Target, a bleomycin resistance family protein from Bacteroidaceae: MTYQNLTPNLMVADVAKTIEYYEKVLGFETIMSVPCDEKLVFAIVQSNNIMLMFQDEQSLKAEYPQLAECDYKAGLTLYIHVDNILSLYEQLKNQARIVKELHTTFYGSQDFVIEDCNNYILTFSQDK

Starting minibinder: VSREARIDVRFVRDGGMAFWEIVIEGGISLRDIKRLARQFYEERDEAAERIAELAETASDEEVERLVREQTARLEEKLKEAVARAQAS

Folding the sequences together gives this model.
Amino acid sequence: MTYQNLTPNLMVADVAKTIEYYEKVLGFETIMSVPCDEKLVFAIVQSNNIMLMFQDEQSLKAEYPQLAECDYKAGLTLYIHVDNILSLYEQLKNQARIVKELHTTFYGSQDFVIEDCNNYILTFSQDK
Amino acid sequence: VSREARIDVRFVRDGGMAFWEIVIEGGISLRDIKRLARQFYEERDEAAERIAELAETASDEEVERLVREQTARLEEKLKEAVARAQAS
Repeated sequence: MTYQNLTPNLMVADVAKTIEYYEKVLGFETIMSVPCDEKLVFAIVQSNNIMLMFQDEQSLKAEYPQLAECDYKAGLTLYIHVDNILSLYEQLKNQARIVKELHTTFYGSQDFVIEDCNNYILTFSQDK
Repeated sequence: VSREARIDVRFVRDGGMAFWEIVIEGGISLRDIKRLARQFYEERDEAAERIAELAETASDEEVERLVREQTARLEEKLKEAVARAQAS
């Protein structure tokens, strides 16, 4: 047995607003969306080999009652390796909430950190 | 009766990128949609790469024909997968 893939499913307050942010700010593509009544309850975005799922808070808590007391902005962060981090930083510094400016780590990588539209923390990193 | 899913498959060209966007409403659970997404992802990416390569040398009419063929193929496979999930 080997693990094949991992796809995070993030609880969000507004799926449509989230995929718009990931498309327009972070350059992801929405590959699948699921409307229910007059709003999206689930969507999948992709960039290269990275897939993320977003699910409406009410829908996700109904699917997993164990999440009933969870705050969606707690406990999880994303660490994302990128190419050309300087270009990404220049693009994002005026479009995203920068939590930690571009810097060189002790190990020689370049990193910066944003907070997305749902207050999830995303660290972008490029190795030397 | 909302037994039948509404499925909409659309080919998008934006900023040099080509991909299929899928909307599914009704008729299938989110658990089953999550299971199917990875299966469809690989076929979609291979089709998109082939279209991008051919667009460098093929006529616009040849590219449009391939896009239509791949869109129909992907839609058919998605409908079959949804039908199997509904039957189980």

The site lay mostly on the target's strands. The binder's second strand paired with target Ile31 and Ser33 through backbone hydrogen bonds, while its first helix reached nonpolar target residues, including Val34, Phe42 and Met51, and polar ones around them. All structures and binding outcomes here were computed, not measured. Each trial mutated the template, the best binder up to that point.

Trial 1 changed Ile22 to Arg, Leu30 to His and Arg38 to Ile. The mutant was predicted to bind far less avidly than the template. Ile22 had packed against target Met32, Leu30 against target Val34, Phe42 and Gln55, and Arg38 had hydrogen-bonded to target Thr7. No reliable pose emerged, so the loss could not be apportioned.

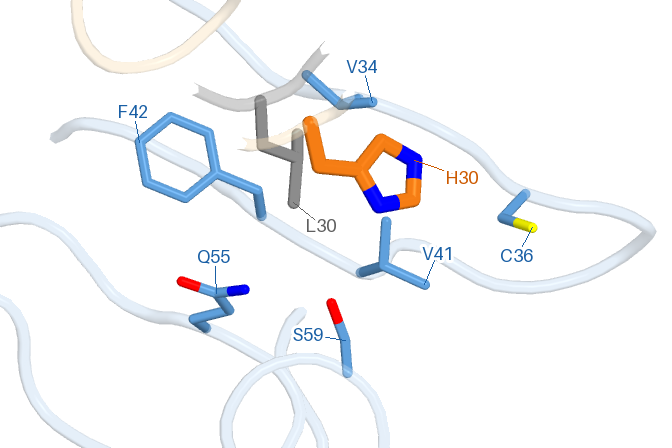
Leu30 to His near target Val34, Phe42 and Gln55, with the old side chain gray, the new one orange and target residues blue. Throughout, dashed lines are the polar contacts of just the one model drawn; some don't hold up in repeat predictions, and the text doesn't count them.

Trial 2 changed Tyr41 to Arg, in the helix. Modelled binding moved upward, and this became the template. Tyrosine had rested on target Gln46 and Met51. Arginine kept both, added target Ile31 and hydrogen-bonded to the backbone of target Asn49, although binder Arg44 lost its bond to Gln46. A flexible chain with a polar tip plausibly suited this partly nonpolar patch better than the ring.

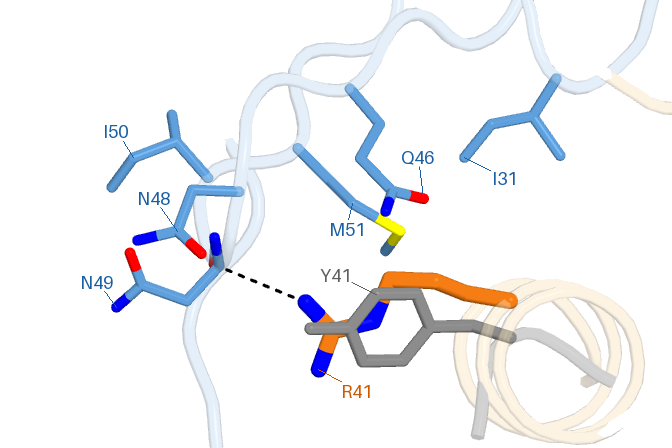
Tyr41 to Arg near target Ile31, Gln46, Asn49 and Met51.

Trial 3 changed Met17 to Arg, Glu21 to Gln and Phe40 to Leu. The mutant was expected to bind better, and all three mutations were carried forward. Met17 had no steady contact in the template, whereas Arg17 formed a salt bridge with target Glu29. Gln21 only grazed the target, and Leu40 gave up phenylalanine's contact with target Met32. The charge pair was a plausible contributor, but was not isolated.

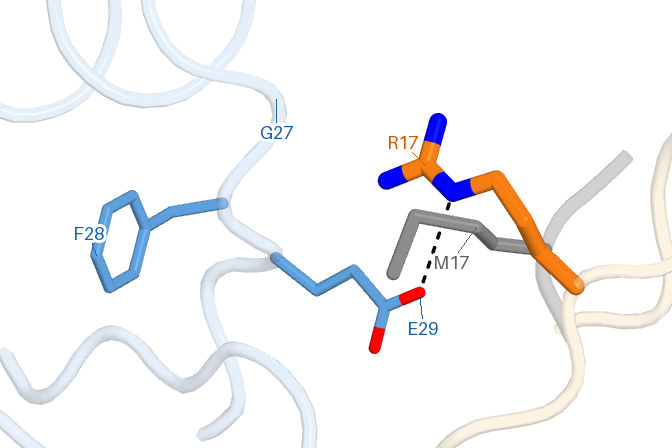
Met17 to Arg near target Gly27, Phe28 and Glu29, with the old binder laid onto the new pose.

Trial 4 changed Arg17 to Val, Ile22 to Leu and Leu30 to His. The predicted hold on the target loosened sharply, with no dependable pose. Valine could not keep the salt bridge to target Glu29, and histidine brought polarity beside target Phe42; either might have mattered, as might the reshaped side chain on target Met32.

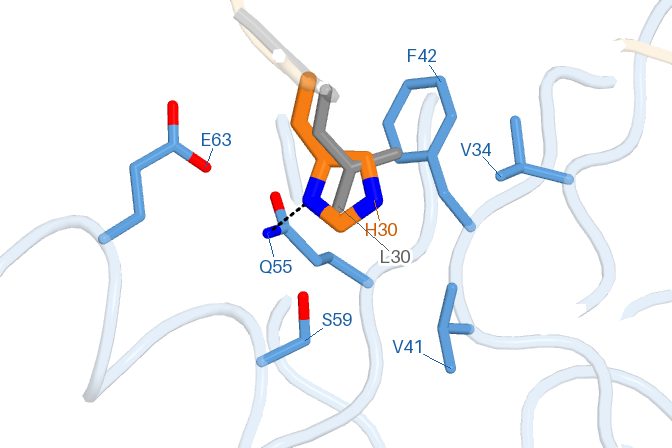
Leu30 to His near target Val34, Phe42, Gln55 and Glu63.

Trial 5 changed Arg17 to Tyr, in the strand. The mutant was predicted to bind less avidly than the template. Tyrosine still lay against target Glu29 but formed no salt bridge, suggesting that this acidic edge preferred positive charge to packing alone.

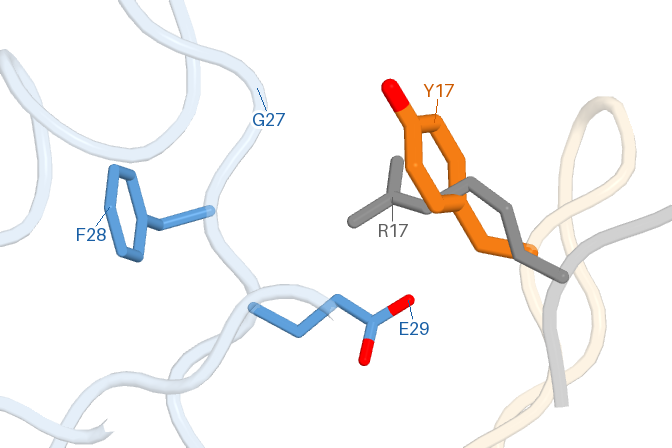
Arg17 to Tyr beside target Glu29.

Trial 6 changed Arg17 to Ile, Leu30 to Tyr and Arg31 to Leu. Computed binding fell steeply, and the complex had no trustworthy arrangement. Both arginines had been near acidic target residues, Arg17 bridging to Glu29 and Arg31 just brushing Glu63. Lost charge or tyrosine's bulk beside target Phe42 could have been responsible.

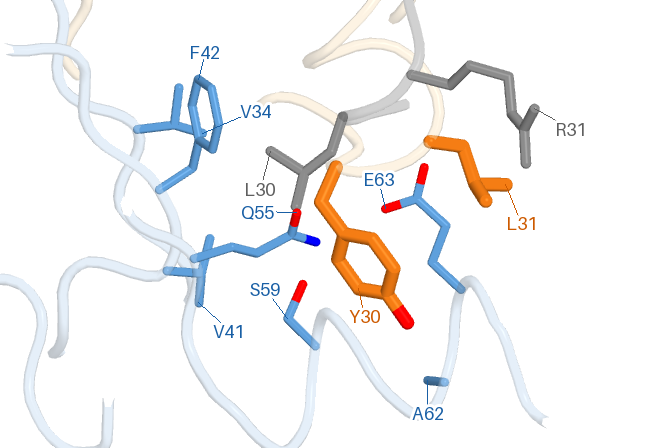
Leu30 to Tyr and Arg31 to Leu near target Phe42, Gln55 and Glu63.

Trial 7 changed Ile22 to Gln. Relative to the template, it was expected to bind far worse, and no pose was convincing. Ile22 had paired its backbone with target Ile31 and Ser33 while covering target Met32. A polar amide probably suited methionine poorly, and may have supported the strand less well.

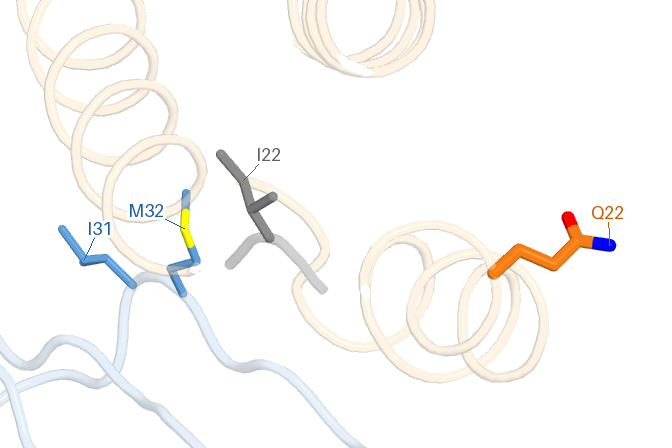
Ile22 to Gln near target Ile31 and Met32, with the variant laid onto the earlier pose.

Trial 8 changed Ile22 to Ala and Leu40 to Trp. The modelled hold loosened greatly, leaving the pose uncertain. Alanine shortened the side chain over target Met32, and tryptophan added bulk at a helix position without steady contact. Their effects could not be separated.

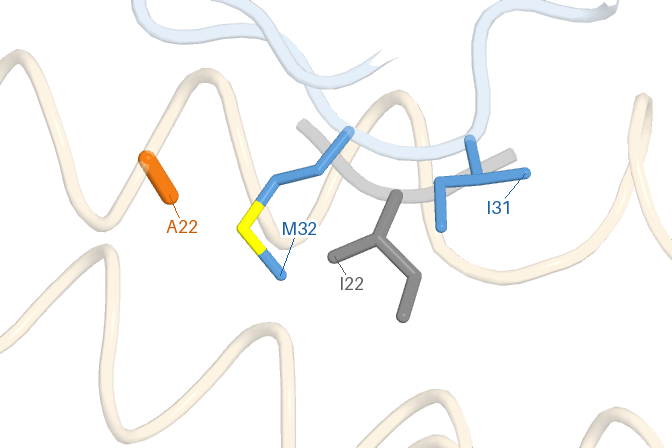
Ile22 to Ala near target Ile31 and Met32, with the variant laid onto the earlier pose.

Trial 9 changed Arg17 to Tyr, Leu30 to Lys and Ile33 to Val. The mutant was predicted to bind much less avidly and found no reliable placement. Tyr17 alone had cost less, which implicated the helix mutations: a charge where Leu30 had met target Val34 and Phe42, and a shorter side chain where Ile33 had met Val34.

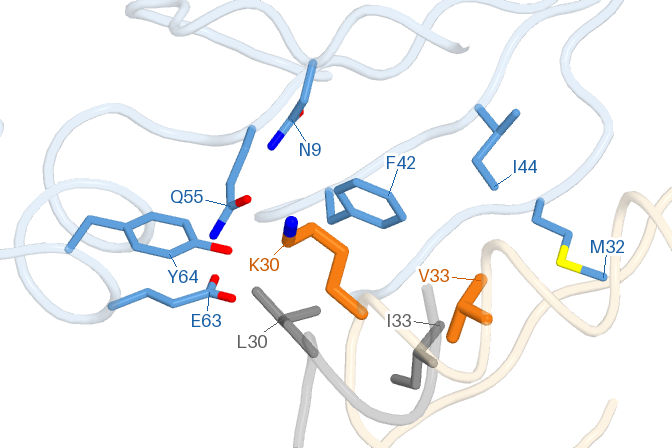
Leu30 to Lys and Ile33 to Val near target Met32, Phe42 and Gln55.

Trial 10 changed Arg17 to Lys. Modelled binding moved neither up nor down appreciably, and the template stayed. Lysine hardly reached target Glu29. Taken with the tyrosine result, this suggested that nearby positive charge sufficed without a steady salt bridge.

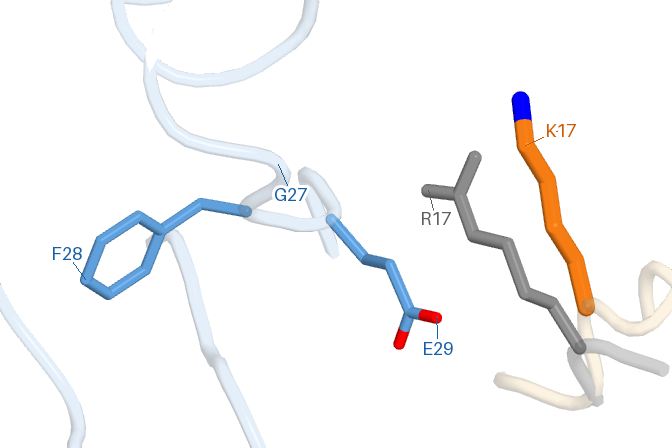
Arg17 to Lys near target Gly27, Phe28 and Glu29.

Trial 11 changed Phe19 to Asn, Ile24 to Val and Ile33 to Val. The mutant was expected to bind far worse. Yet Asn19 added a hydrogen bond to target Glu29, Val24 kept its contacts with target Met32 and Ser33, and Val33 touched target Met32 and Phe42 as well as Val34. The contacts did not explain the loss.

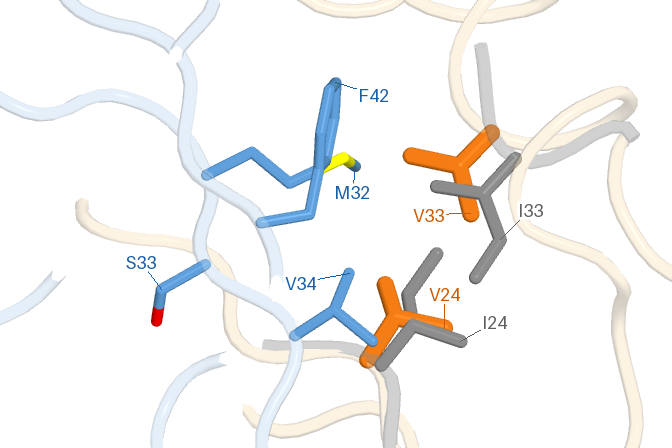
Ile24 to Val and Ile33 to Val near target Met32, Ser33, Val34 and Phe42.

Trial 12 changed Trp20 to Arg. The predicted hold loosened markedly. Both side chains merely skimmed target Thr30 and Ile31, but binder Phe19 came off target Glu29 and binder Ile33 off target Val34, while binder Gln21 gained contacts. Tryptophan may have acted indirectly, steadying the binder's own strand.

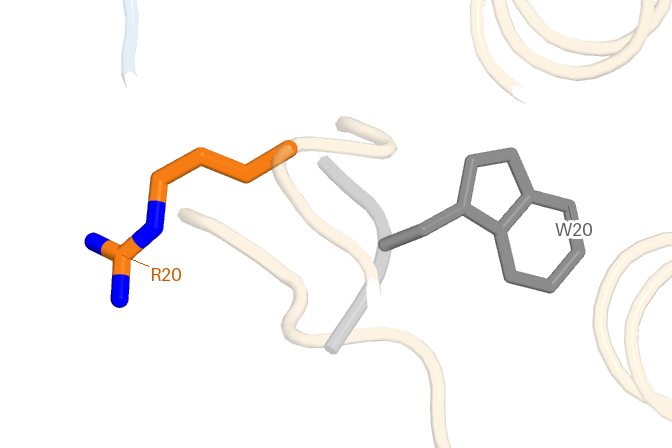
Trp20 to Arg, with the old binder laid onto the new pose and no target residue close enough to draw.

Trial 13 changed Ile24 to Leu and Arg31 to Ala. The mutant was predicted to bind far less avidly. Leu24 retained the packing on target Met32 and backbone bond to target Ser33, and Arg31 had only grazed target Glu63 and Tyr64. The contacts offered little explanation; leucine's weaker strand preference or the lost charge might have contributed.

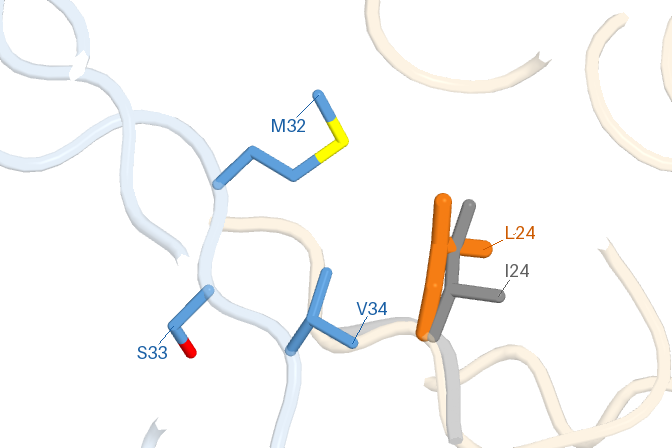
Ile24 to Leu near target Met32, Ser33 and Val34.

Trial 14 changed Gln21 to Leu, Ile24 to Gln and Glu25 to Phe. Computed binding moved downward. The pose shifted, and none of the new side chains held a steady contact. Binder Ile22 left target Ile31 and Met32, while binder Arg6 paired with target Ser33 and binder Ile7 covered Met32. Putting a polar residue at 24, previously against Met32, may have prompted the rearrangement.

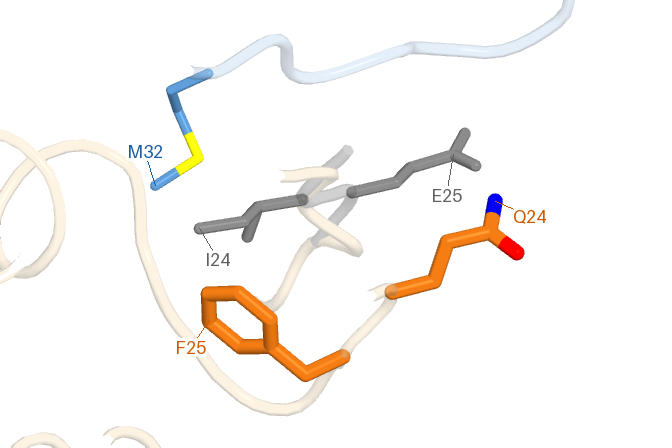
Ile24 to Gln and Glu25 to Phe with target Met32, the old binder laid onto the new pose.

Trial 15 changed Glu25 to Phe and Arg41 to Ile. The pair was expected to bind better and became the template. Phe25 lay on target Pro35, as glutamate had, offering it a nonpolar ring. Ile41 gave up the backbone bond to target Asn49 but kept target Met51 and added target Ile31, Met32 and Ile44. Elsewhere, binder Arg17, Gln21 and Arg38 gained hydrogen bonds. Closer nonpolar packing was a likely reason, though neither mutation was tested alone.

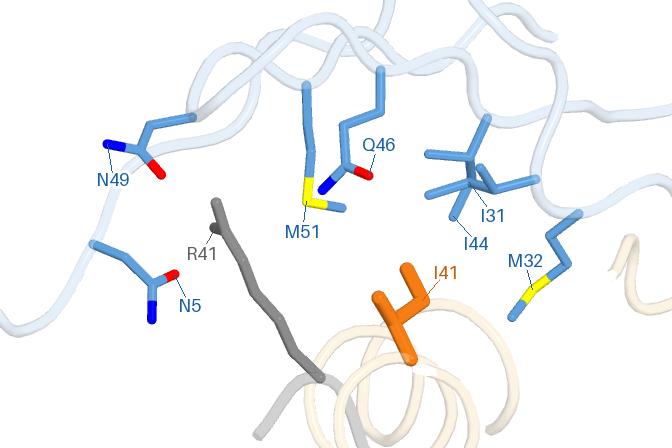
Arg41 to Ile near target Ile31, Met32, Ile44 and Met51.

Trial 16 changed Val23 to Asn, Ile24 to Leu and Lys34 to Ser. The modelled hold loosened drastically, with no credible pose. Lys34 had lain along target Phe42 and Met53, hydrogen-bonded to target Gln55 and formed a salt bridge with target Glu63. Serine lacked that reach and charge, but the strand mutations beside target Pro35 and Met32 could also have hurt.

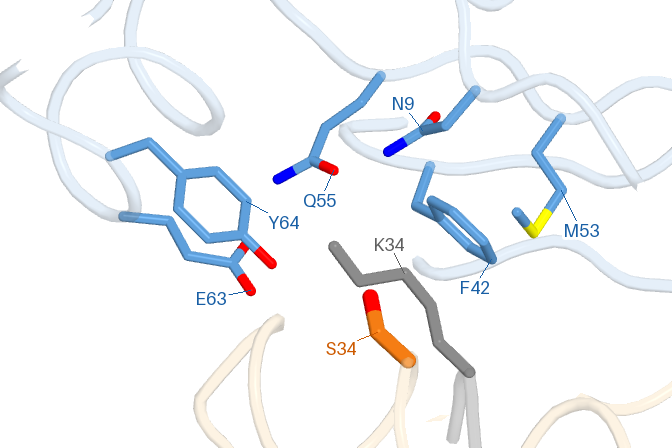
Lys34 to Ser near target Phe42, Met53, Gln55 and Glu63.

Trial 17 changed Ile22 to Ala and Leu40 to Trp. The mutant was predicted to bind about as well as the template, which was retained. Ala22 preserved the strand pairing, and both new side chains touched target Met32, as their predecessors had. The same pair had been very costly in trial 8, so the template with Phe25 and Ile41 apparently tolerated more, perhaps because Ile41 also covered Met32.

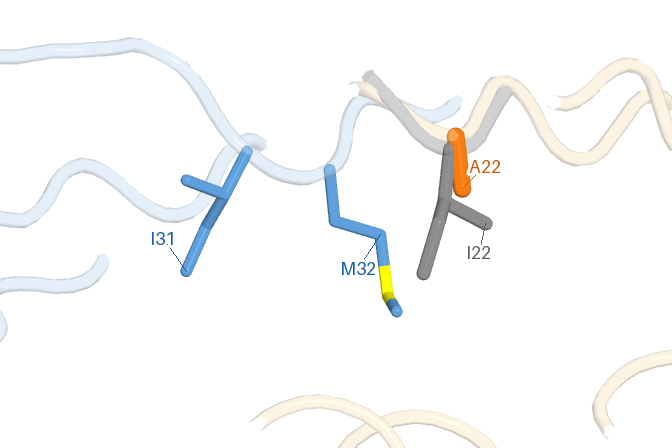
Ile22 to Ala near target Ile31 and Met32.

The best design came from trial 15. It carried Arg17, Gln21, Phe25, Leu40 and Ile41, and was predicted to bind far better than the start, with a confidently modelled interface.

Its sequence: VSREARIDVRFVRDGGRAFWQIVIFGGISLRDIKRLARQLIEERDEAAERIAELAETASDEEVERLVREQTARLEEKLKEAVARAQAS

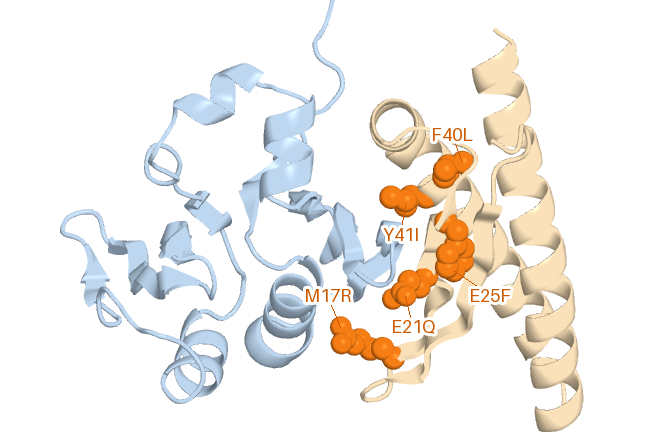
The final complex, with the target pale blue, the binder pale orange and side chains differing from the start as orange spheres.

Overall, the predictions favored a binder strand paired with target Ile31 and Ser33, with nonpolar side chains at binder 22 and 24 over target Met32 and at 23 and 25 against target Pro35. In the helix, they favored Ile41 on the target's Ile31, Met32, Ile44 and Met51 patch, with Leu30 and Ile33 retained by target Phe42 and Val34. Around this core, they favored arginine or lysine at 17 near target Glu29, Lys34 reaching target Gln55 and Glu63, and Arg38 bonding to target Asn5 and Thr7.

The clearest things to avoid were glutamine at 22, tyrosine at 17 and arginine in place of Trp20, despite its scant target contact. Replacing Ile24, Leu30, Arg31, Ile33, Lys34 or Arg38 also accompanied predicted losses, but only in combination with other mutations, so those preferences remained less certain.